# Side-chain edits at a nanobody interface with a FeoA-like protein

The target is the ferrous iron transporter FeoA-like domain-containing protein from Eubacteriales.

Target sequence: MSLSDLQIGQSGVIQSISGNEKLAKRLLALGCLEGTEVKLKARSPFKDPLIITFRGFDLAIRKNDAKNIILA

Starting nanobody, numbered sequentially along the chain: EVQLVESGGGLVQPGRSLTLSCAASGFILDSDIMGWYRQAPGKQRELVAAIYRGKTYYIDSVRGRFTISRDNAKNSIYLQMNSLRPEDTALYYCARIPSLGGDSVAMVYWGQGTQVTVSS

Backbone model:
């Protein structure tokens, strides 16, 4: 399953990040990498993004990019 | 630094009205999605209303009762809440949700919340 498949309030552990090197580098810089637990906190009403939380950070991430973040 | 400060909450009887305010600082209000979310005890934070440029969005349970608006001169957004019901009771949060543009990921900012309690 991917990050985009989570329900609000559901958590998952990142298994892999593929298909977007800029995203992977940005997430790594924030400490969000394979093995990190993330939770879907909320959704945006418009084109996206999704709102996830990890280690006290709340991040907006594009829905299409979230499809490439595979959860264990 | 980005800050969002909510105000205007209170205790009111069913059927009454409240206006919530969210004052923003540290960014220009007009380029991102601004939203009102709410969270009742033991529940997940849910979207209530949002505004992006000229577009507005409301969840079905508040459509026709709540109105979101933006005042760029005051760098603020508002939520007019009419015909309040007990199920509207929650901590209400103002949120800045980046539109992401050319970025893949960006920080979401929340205010500390303002409590709305609707009970007889």
């Amino acid at each position: 399953m991917s990050l985009s498949d989570l329900q609000i309030g559901q958590s998952g552990v990142i298994q892999s990040i593929s298909g977007n090197e800029k995203l992977a580098k940005r997430l790594l810089a924030l400490g969000c990498l394979e093995g990190t637990e993330v939770k879907l906190k909320a959704r945006s009403p418009f084109k996206d993004p999704l709102i996830i939380t990890f280690r006290g950070f709340d991040l907006a991430i594009r829905k299409n990019d979230a499809k490439n973040i595979i959860l264990a | 630094e980005v800050q969002l400060v909510e105000s205007g909450g209170g205790l009111v009887q069913p059927g009454r009205s409240l206006t919530l305010s969210c004052a923003a600082s540290g960014f220009i209000l007009d380029s991102d999605i601004m939203g009102w979310y709410r969270q009742a005890p033991g529940k997940q934070r849910e979207l209530v209303a949002a505004i992006y440029r000229g577009k507005t969005y409301y969840i079905d349970s508040v459509r026709g009762r709540f109105t979101i608006s933006r005042d760029n001169a005051k760098n603020s957004i508002y939520l007019q809440m009419n015909s309040l019901r007990p199920e509207d009771t929650a901590l209400y949060y103002c949120a800045r949700i980046p539109s992401l543009g050319g970025d893949s990921v960006a920080m979401v900012y929340w205010g500390q919340g303002t409590q709305v309690t609707v009970s007889s």

All structures and binding effects described here are computed, and none has been measured experimentally.

## The three CDRs and their target contacts

The variant I33L/I51N/D103R leaves predicted affinity about the same. In the binder's CDR1, L33 touches target P45 where isoleucine touched target F46, and binder Y52 also loses contact with that ring. Binder position 51, in CDR2, has no steady partner before or after. In CDR3, R103 retains a backbone hydrogen bond to target R62, which may explain why the charge reversal is tolerated. The starting design remains the running best.

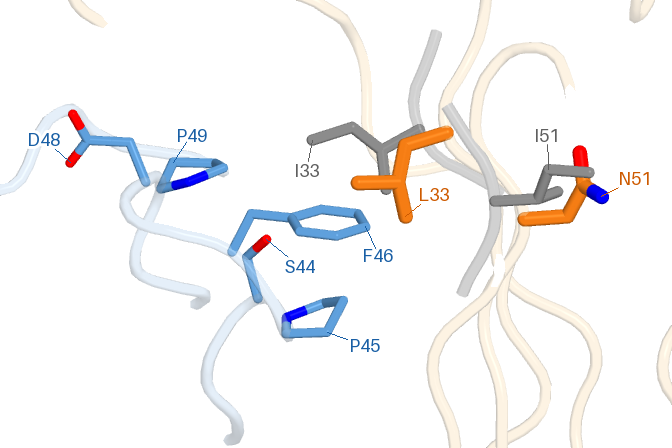
I33L and I51N with target S44, P45, F46, D48 and P49, showing old side chains in gray, new ones in orange and target residues in blue. The close-ups each come from a single predicted structure, whose polar contacts are dashed; a bond that most other predictions lack is treated as absent in the text.

Y52F/T56V, in CDR2, is predicted to be tolerated without gain and is not kept. Binder F52 lies against target F46 as tyrosine did, suggesting that the hydroxyl is dispensable, while V56 only grazes the same ring. In CDR3, G102 gains a backbone hydrogen bond to target K22, but S104 loses its bond to target N20 and V105 leaves target L23.

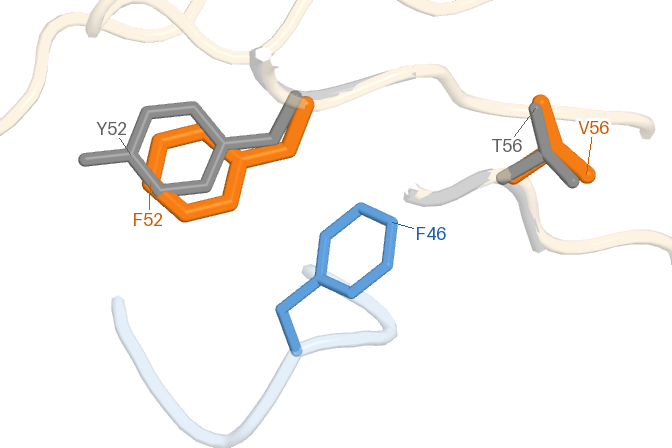
Y52F and T56V beside target F46.

With Y57F/V108T, predicted affinity is essentially unchanged, and the running best stands. The binder's F57, in CDR2, still covers target P45 and F46. In CDR3, threonine has a branched shape much like valine's and preserves the contacts with target I51, D58, L59 and A60, adding a hydrogen bond to the backbone of target D58. Contacts lost by binder Q44 and S104 may offset that addition.

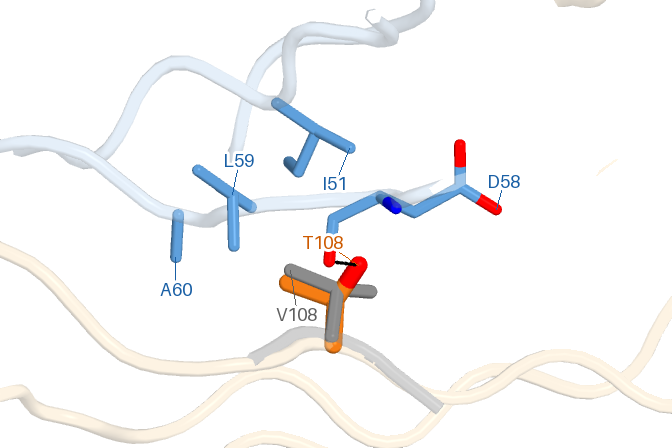
V108T with target I51, D58, L59 and A60.

Y52R/S104P is favored by the calculation and becomes the running best. Binder R52 maintains the CDR2 contact with target F46. In CDR3, proline gives up serine's hydrogen bonds to target N20 and R62 and rests against K22 and L23 of a target helix. Binder G102 gains a backbone bond to target K22, although P98 leaves target A60. Proline may supply nonpolar surface while restraining the loop, but this variant alone cannot separate the two edits.

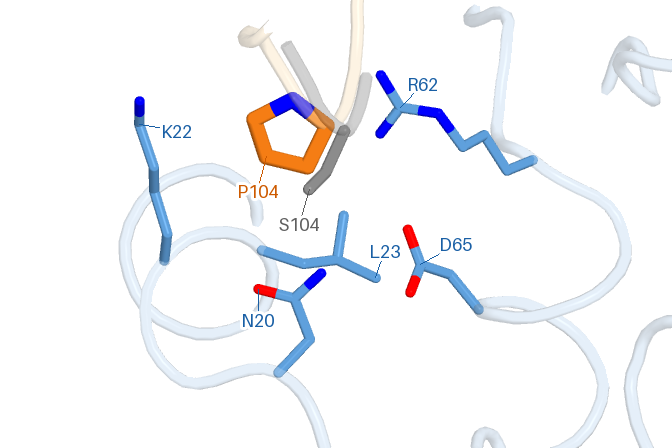
S104P with target N20, K22, L23, R62 and D65.

Predicted affinity decreases with A50P/V105L, which is discarded. The longer leucine in CDR3 reaches target L27 but loses valine's contacts with target L23 and L59. In CDR2, P50 adds target F46 to its contact with target P45, yet binder I33 and I97 lose packing and framework Y37 loses its hydrogen bond to the backbone of target R43. Either a poorly fitting leucine or a backbone strained by proline could be responsible.

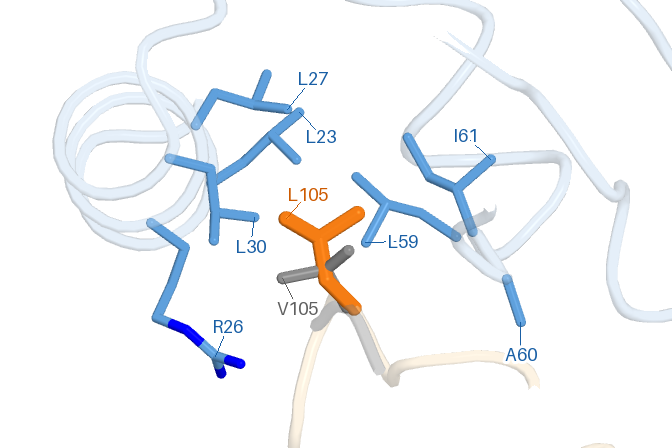
V105L among target L23, R26, L27, L30, L59, A60 and I61.

The single CDR3 edit A106G is expected to enhance affinity and is carried forward. Glycine keeps alanine's main-chain hydrogen bond with target A60, and binder P98 regains contact with that same residue. Since the edit only removes a methyl group, a plausible reading is that extra room or backbone freedom lets CDR3 settle more closely onto the target strand.

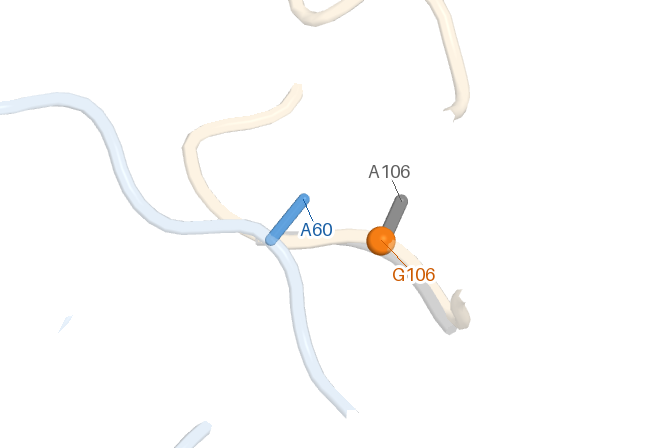
A106G opposite target A60.

I33L, now made alone, is disfavored by the calculation and is dropped. In this background, both isoleucine and leucine at the CDR1 position touch target P45, so the local contact does not explain the result. The visible difference lies in CDR3, where V105 loses target L23 and L59. The cost may be indirect and dependent on context, since the same edit was tolerated in an earlier combination.

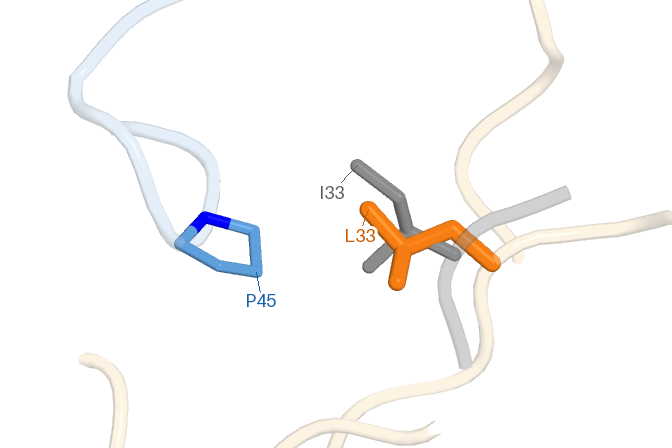
I33L beside target P45.

## The CDR3 loop along the target helix and strand

I97M/L100Y/P104Y is predicted to be severely damaging and is rejected. In the running best, I97 sits on target P49 and I51, L100 spans target P49, A60, I61 and R62, and P104 meets the target helix. The variant cannot be placed reliably on the target, so its contacts are unknown. Two added aromatic rings may crowd CDR3, but no single edit can be blamed.

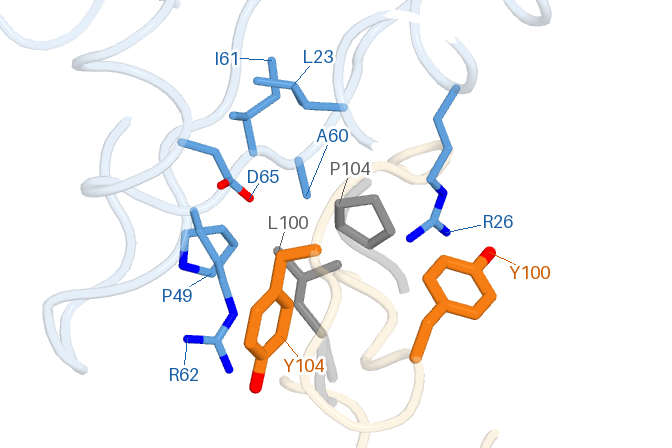
P104Y and L100Y with target L23, R26, P49, A60, I61, R62 and D65.

Predicted affinity is lower for the reversion P104S, so proline stays. Serine forms a main-chain hydrogen bond with target R62 and also bonds to target D65, but it does not touch target K22. Meanwhile, binder L100 loses its backbone bond to target R62 and V105 loses target L23. This variant isolates the value of proline, whose packing and rigidity appear to outweigh the hydrogen bonds serine offers.

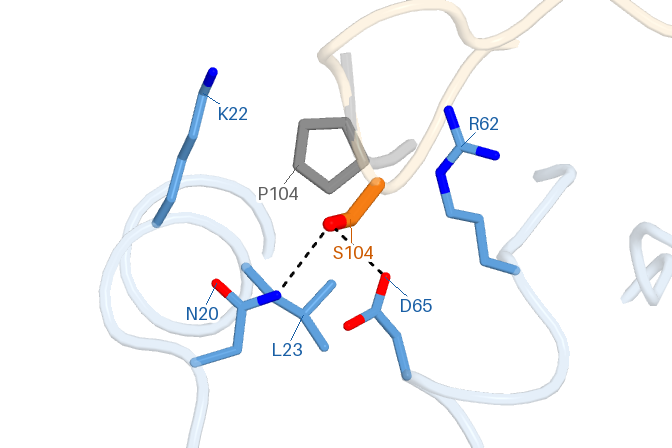
P104S with target N20, K22, L23, R62 and D65.

Y57H/D103E is predicted to be advantageous, and both edits enter the running best. In CDR2, histidine keeps a flat ring against target P45 and F46. In CDR3, glutamate preserves aspartate's salt bridge with target R26 and adds a backbone hydrogen bond to target R62, perhaps because its extra length makes both easier to satisfy. Binder Q44 gains target G9, while L100 loses target P49 and its own bond to target R62. The share due to each edit is unresolved.

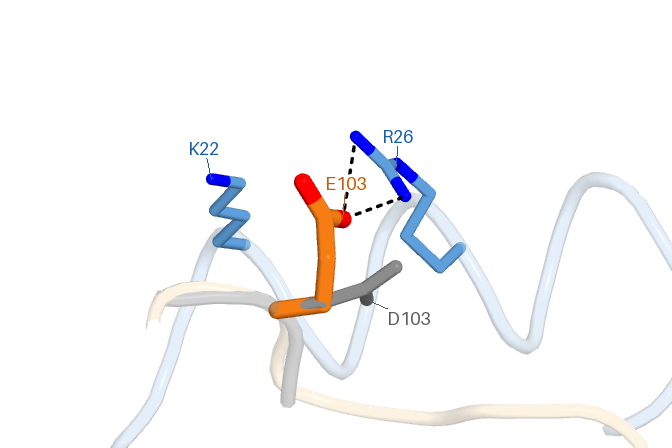
D103E with target K22 and R26.

G101S/E103D/P104S is expected to reduce affinity and is not adopted. Binder S101 loses glycine's backbone hydrogen bond to target R62, the shorter D103 lacks the salt bridge with target R26, and S104 keeps target L23 but not target K22. Renewed contacts at binder L100 evidently do not compensate. Because P104S was unfavorable alone, the result does not establish a cost for the other two edits.

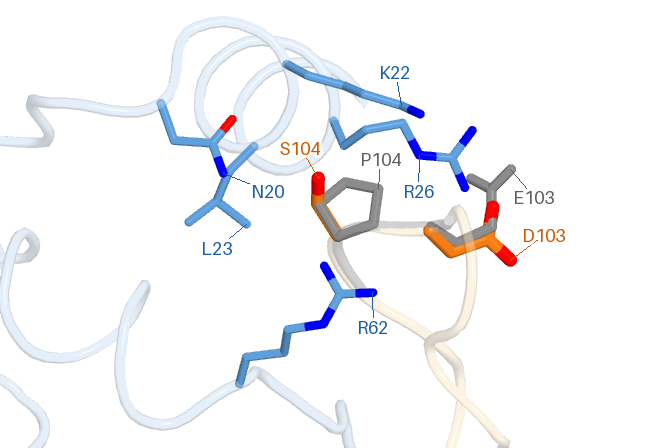
P104S and E103D with target N20, K22, L23, R26 and R62.

For P98L/P104L, predicted affinity decreases, and both prolines are retained. Binder L104 still meets target K22 and L23, but L98 has no lasting contact where proline touched target A60. Its neighbors also withdraw, I97 from target P49 and L100 from target A60 and I61, although framework W110 gains target I51. The prolines may hold CDR3 in a shape that leucine, despite its hydrophobic surface, cannot maintain.

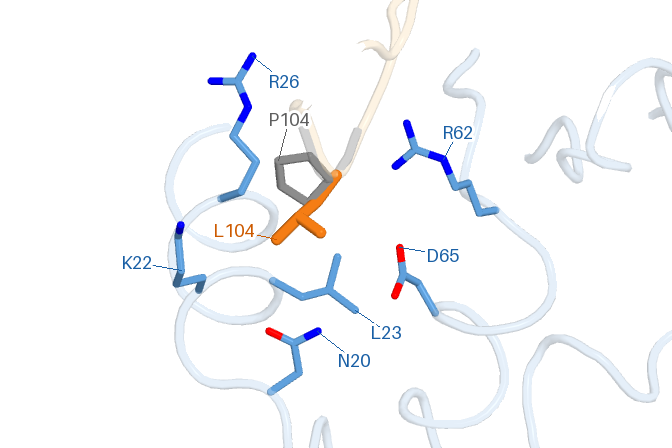
P104L with target N20, K22, L23, R26, R62 and D65.

L100Q/G102E/V108A is strongly disfavored by the calculation, leaving the running best unchanged. Binder A108 keeps the main-chain bond with target D58 but no longer reaches target L59 and A60. The polar Q100 bonds to the backbone of target A60 while giving up leucine's packing against target I61 and R62. Binder E102, like glycine, only brushes target K22 and R62. Lost nonpolar coverage of the strand is a likely cause, though replacing glycine could also strain the loop.

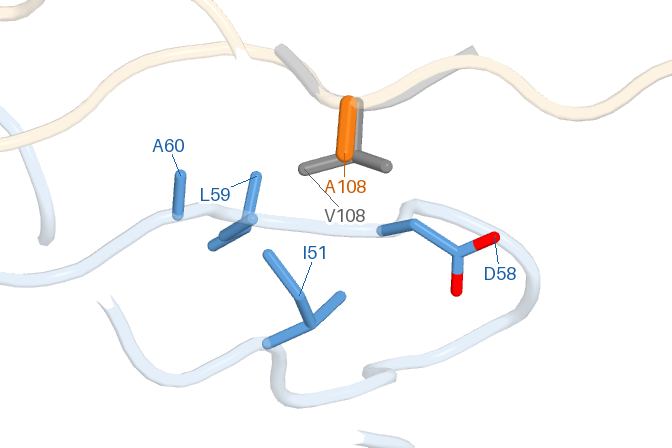
V108A with target I51, D58, L59 and A60.

## CDR2 and the flanks of CDR3

Predicted affinity is far lower with K55F/I97Q/G101Y, which is set aside. In CDR3, glutamine exchanges isoleucine's nonpolar contacts with target P49 and I51 for a hydrogen bond to target S44 and contact with target A60. Binder Y101 loses the backbone bond to target R62, and framework Y37 loses its bond to target R43. In CDR2, F55 remains as peripheral to target F46 as lysine was, making the CDR3 edits the likelier source of the loss.

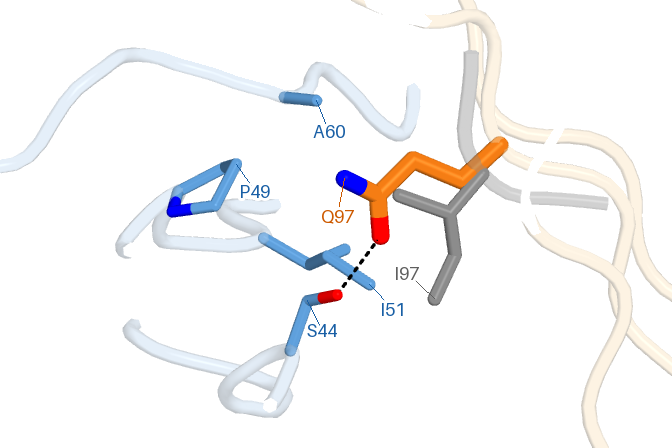
I97Q with target S44, P49, I51 and A60.

K55R alone is predicted to be tolerated, with no clear advantage, and the running best keeps lysine. Both side chains are long and positively charged, and both merely skim target F46 from CDR2. No other contact changes.

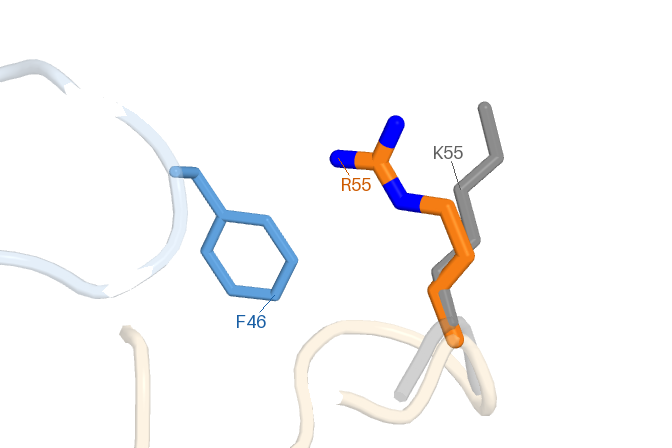
K55R beside target F46.

With K55R/T56I/M107F, predicted affinity increases, giving a new running best. In CDR3, methionine touched target F57, whereas phenylalanine covers both target F57 and L59, a nonpolar patch well suited to an aromatic ring. In CDR2, R55 now rests against target F46, while I56 has no steady partner. The neutral result for K55R alone points toward M107F, but an indirect effect of T56I or cooperation among the edits remains possible.

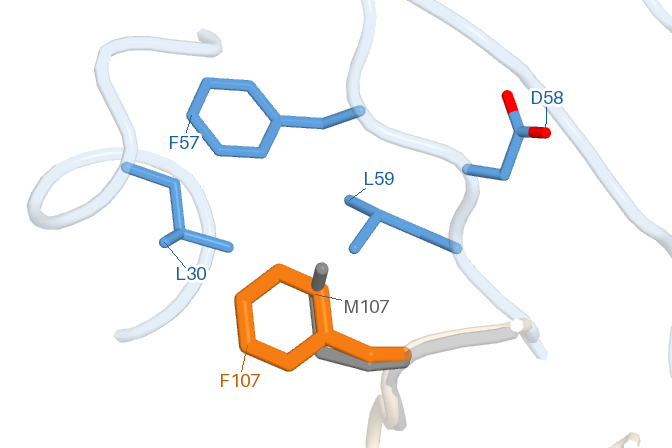
M107F with target L30, F57, D58 and L59.

H57Y/I97T/G101E is predicted to be damaging and is not carried forward. Binder Y57 keeps target P45 and F46, and T97 keeps target P49 and I51, though with a smaller, more polar side chain. Binder E101 loses the backbone bond to target R62 and forms no salt bridge in return. Framework Y37 also disengages from target A42 and R43, and Q44 from target I8. Serine, tyrosine and glutamate at binder position 101 all lack glycine's bond, suggesting a backbone geometry that glycine adopts most easily.

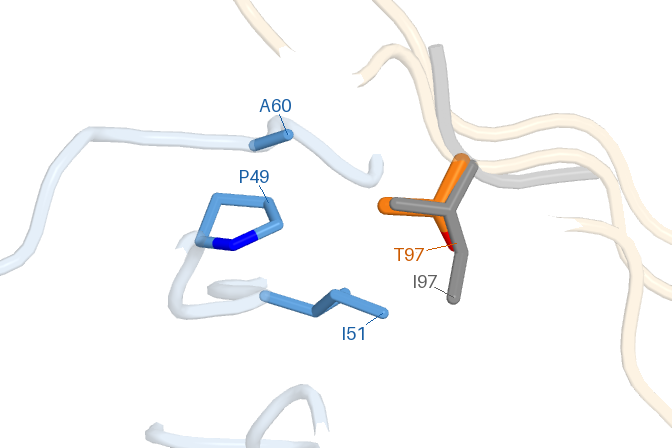
I97T with target P49, I51 and A60.

R53G has little effect on predicted affinity and is not retained. Neither residue at this CDR2 position engages the target steadily, which probably explains why a large charged side chain can be removed. A backbone hydrogen bond appears between binder G102 and target K22 without evident benefit.

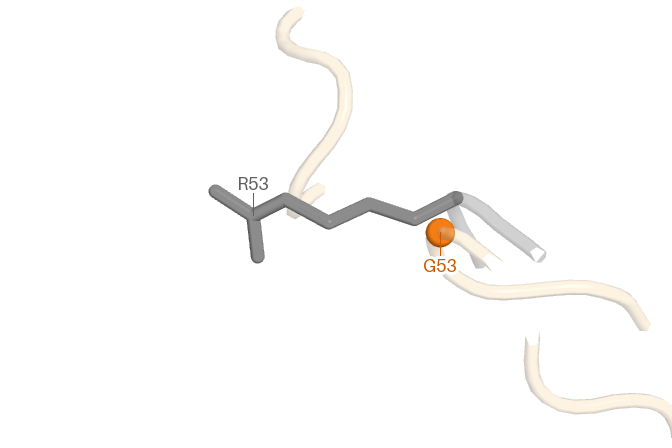
R53G, with no target residue near enough to be drawn.

H57Y/G106A/F107L is expected to reduce affinity greatly and is rejected. Binder L107 touches target L59 but loses target F57. Binder A106 preserves the main-chain bond with target A60, yet P98 loses that residue, mirroring what A106G gained. Binder Y57 has the same partners as histidine. The contacts therefore suggest a poorer fit of CDR3 along the strand, although the individual costs cannot be separated.

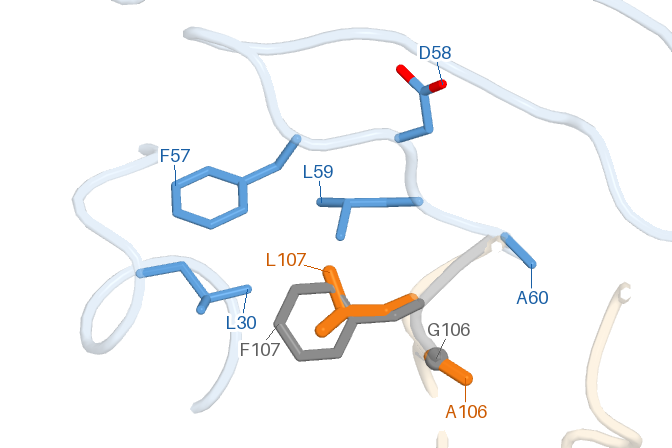
F107L and G106A with target L30, F57, D58, L59 and A60.

## The interface as a whole

The best design overall carries Y52R/K55R/T56I/Y57H/D103E/S104P/A106G/M107F. Its predicted affinity is far higher than that of the starting design, and its interface is modelled with confidence.

Final sequence: EVQLVESGGGLVQPGRSLTLSCAASGFILDSDIMGWYRQAPGKQRELVAAIRRGRIHYIDSVRGRFTISRDNAKNSIYLQMNSLRPEDTALYYCARIPSLGGEPVGFVYWGQGTQVTVSS

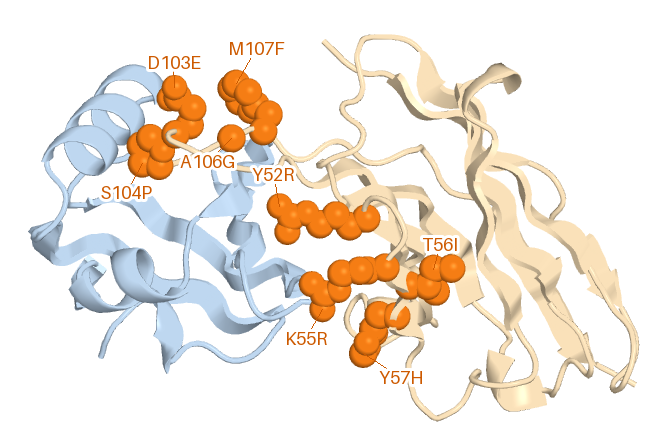
The final complex, with the target in pale blue, the binder in pale orange and side chains that differ from the start as orange spheres.

The predictions favor a binder whose CDR3 pairs with the target strand, through main-chain bonds from G106 to target A60 and from V108 to target D58, and surrounds it with nonpolar side chains. These are I97, L100 and V105, an aromatic ring at 107, and a branched residue at 108, where threonine is also tolerated. Toward the target helix, they favor proline at binder position 104, glutamate at 103 facing target R26, and glycine at 101 beside target R62. The preferences for P104 and G106 are supported by single edits, whereas the others here are inferred from combinations.

Around target P45 and F46, the predictions favor keeping binder I33 but allow more variety in CDR2, accepting several rings at 57 and a ring or arginine at 52. Framework Y37, Q44, L47 and W110 complete the contact surface but were never edited. The combinations to avoid, according to the calculations, are those that remove the CDR3 prolines, add side chains at binder positions 101 or 106, crowd the loop with tyrosines, or trade nonpolar packing for new hydrogen bonds.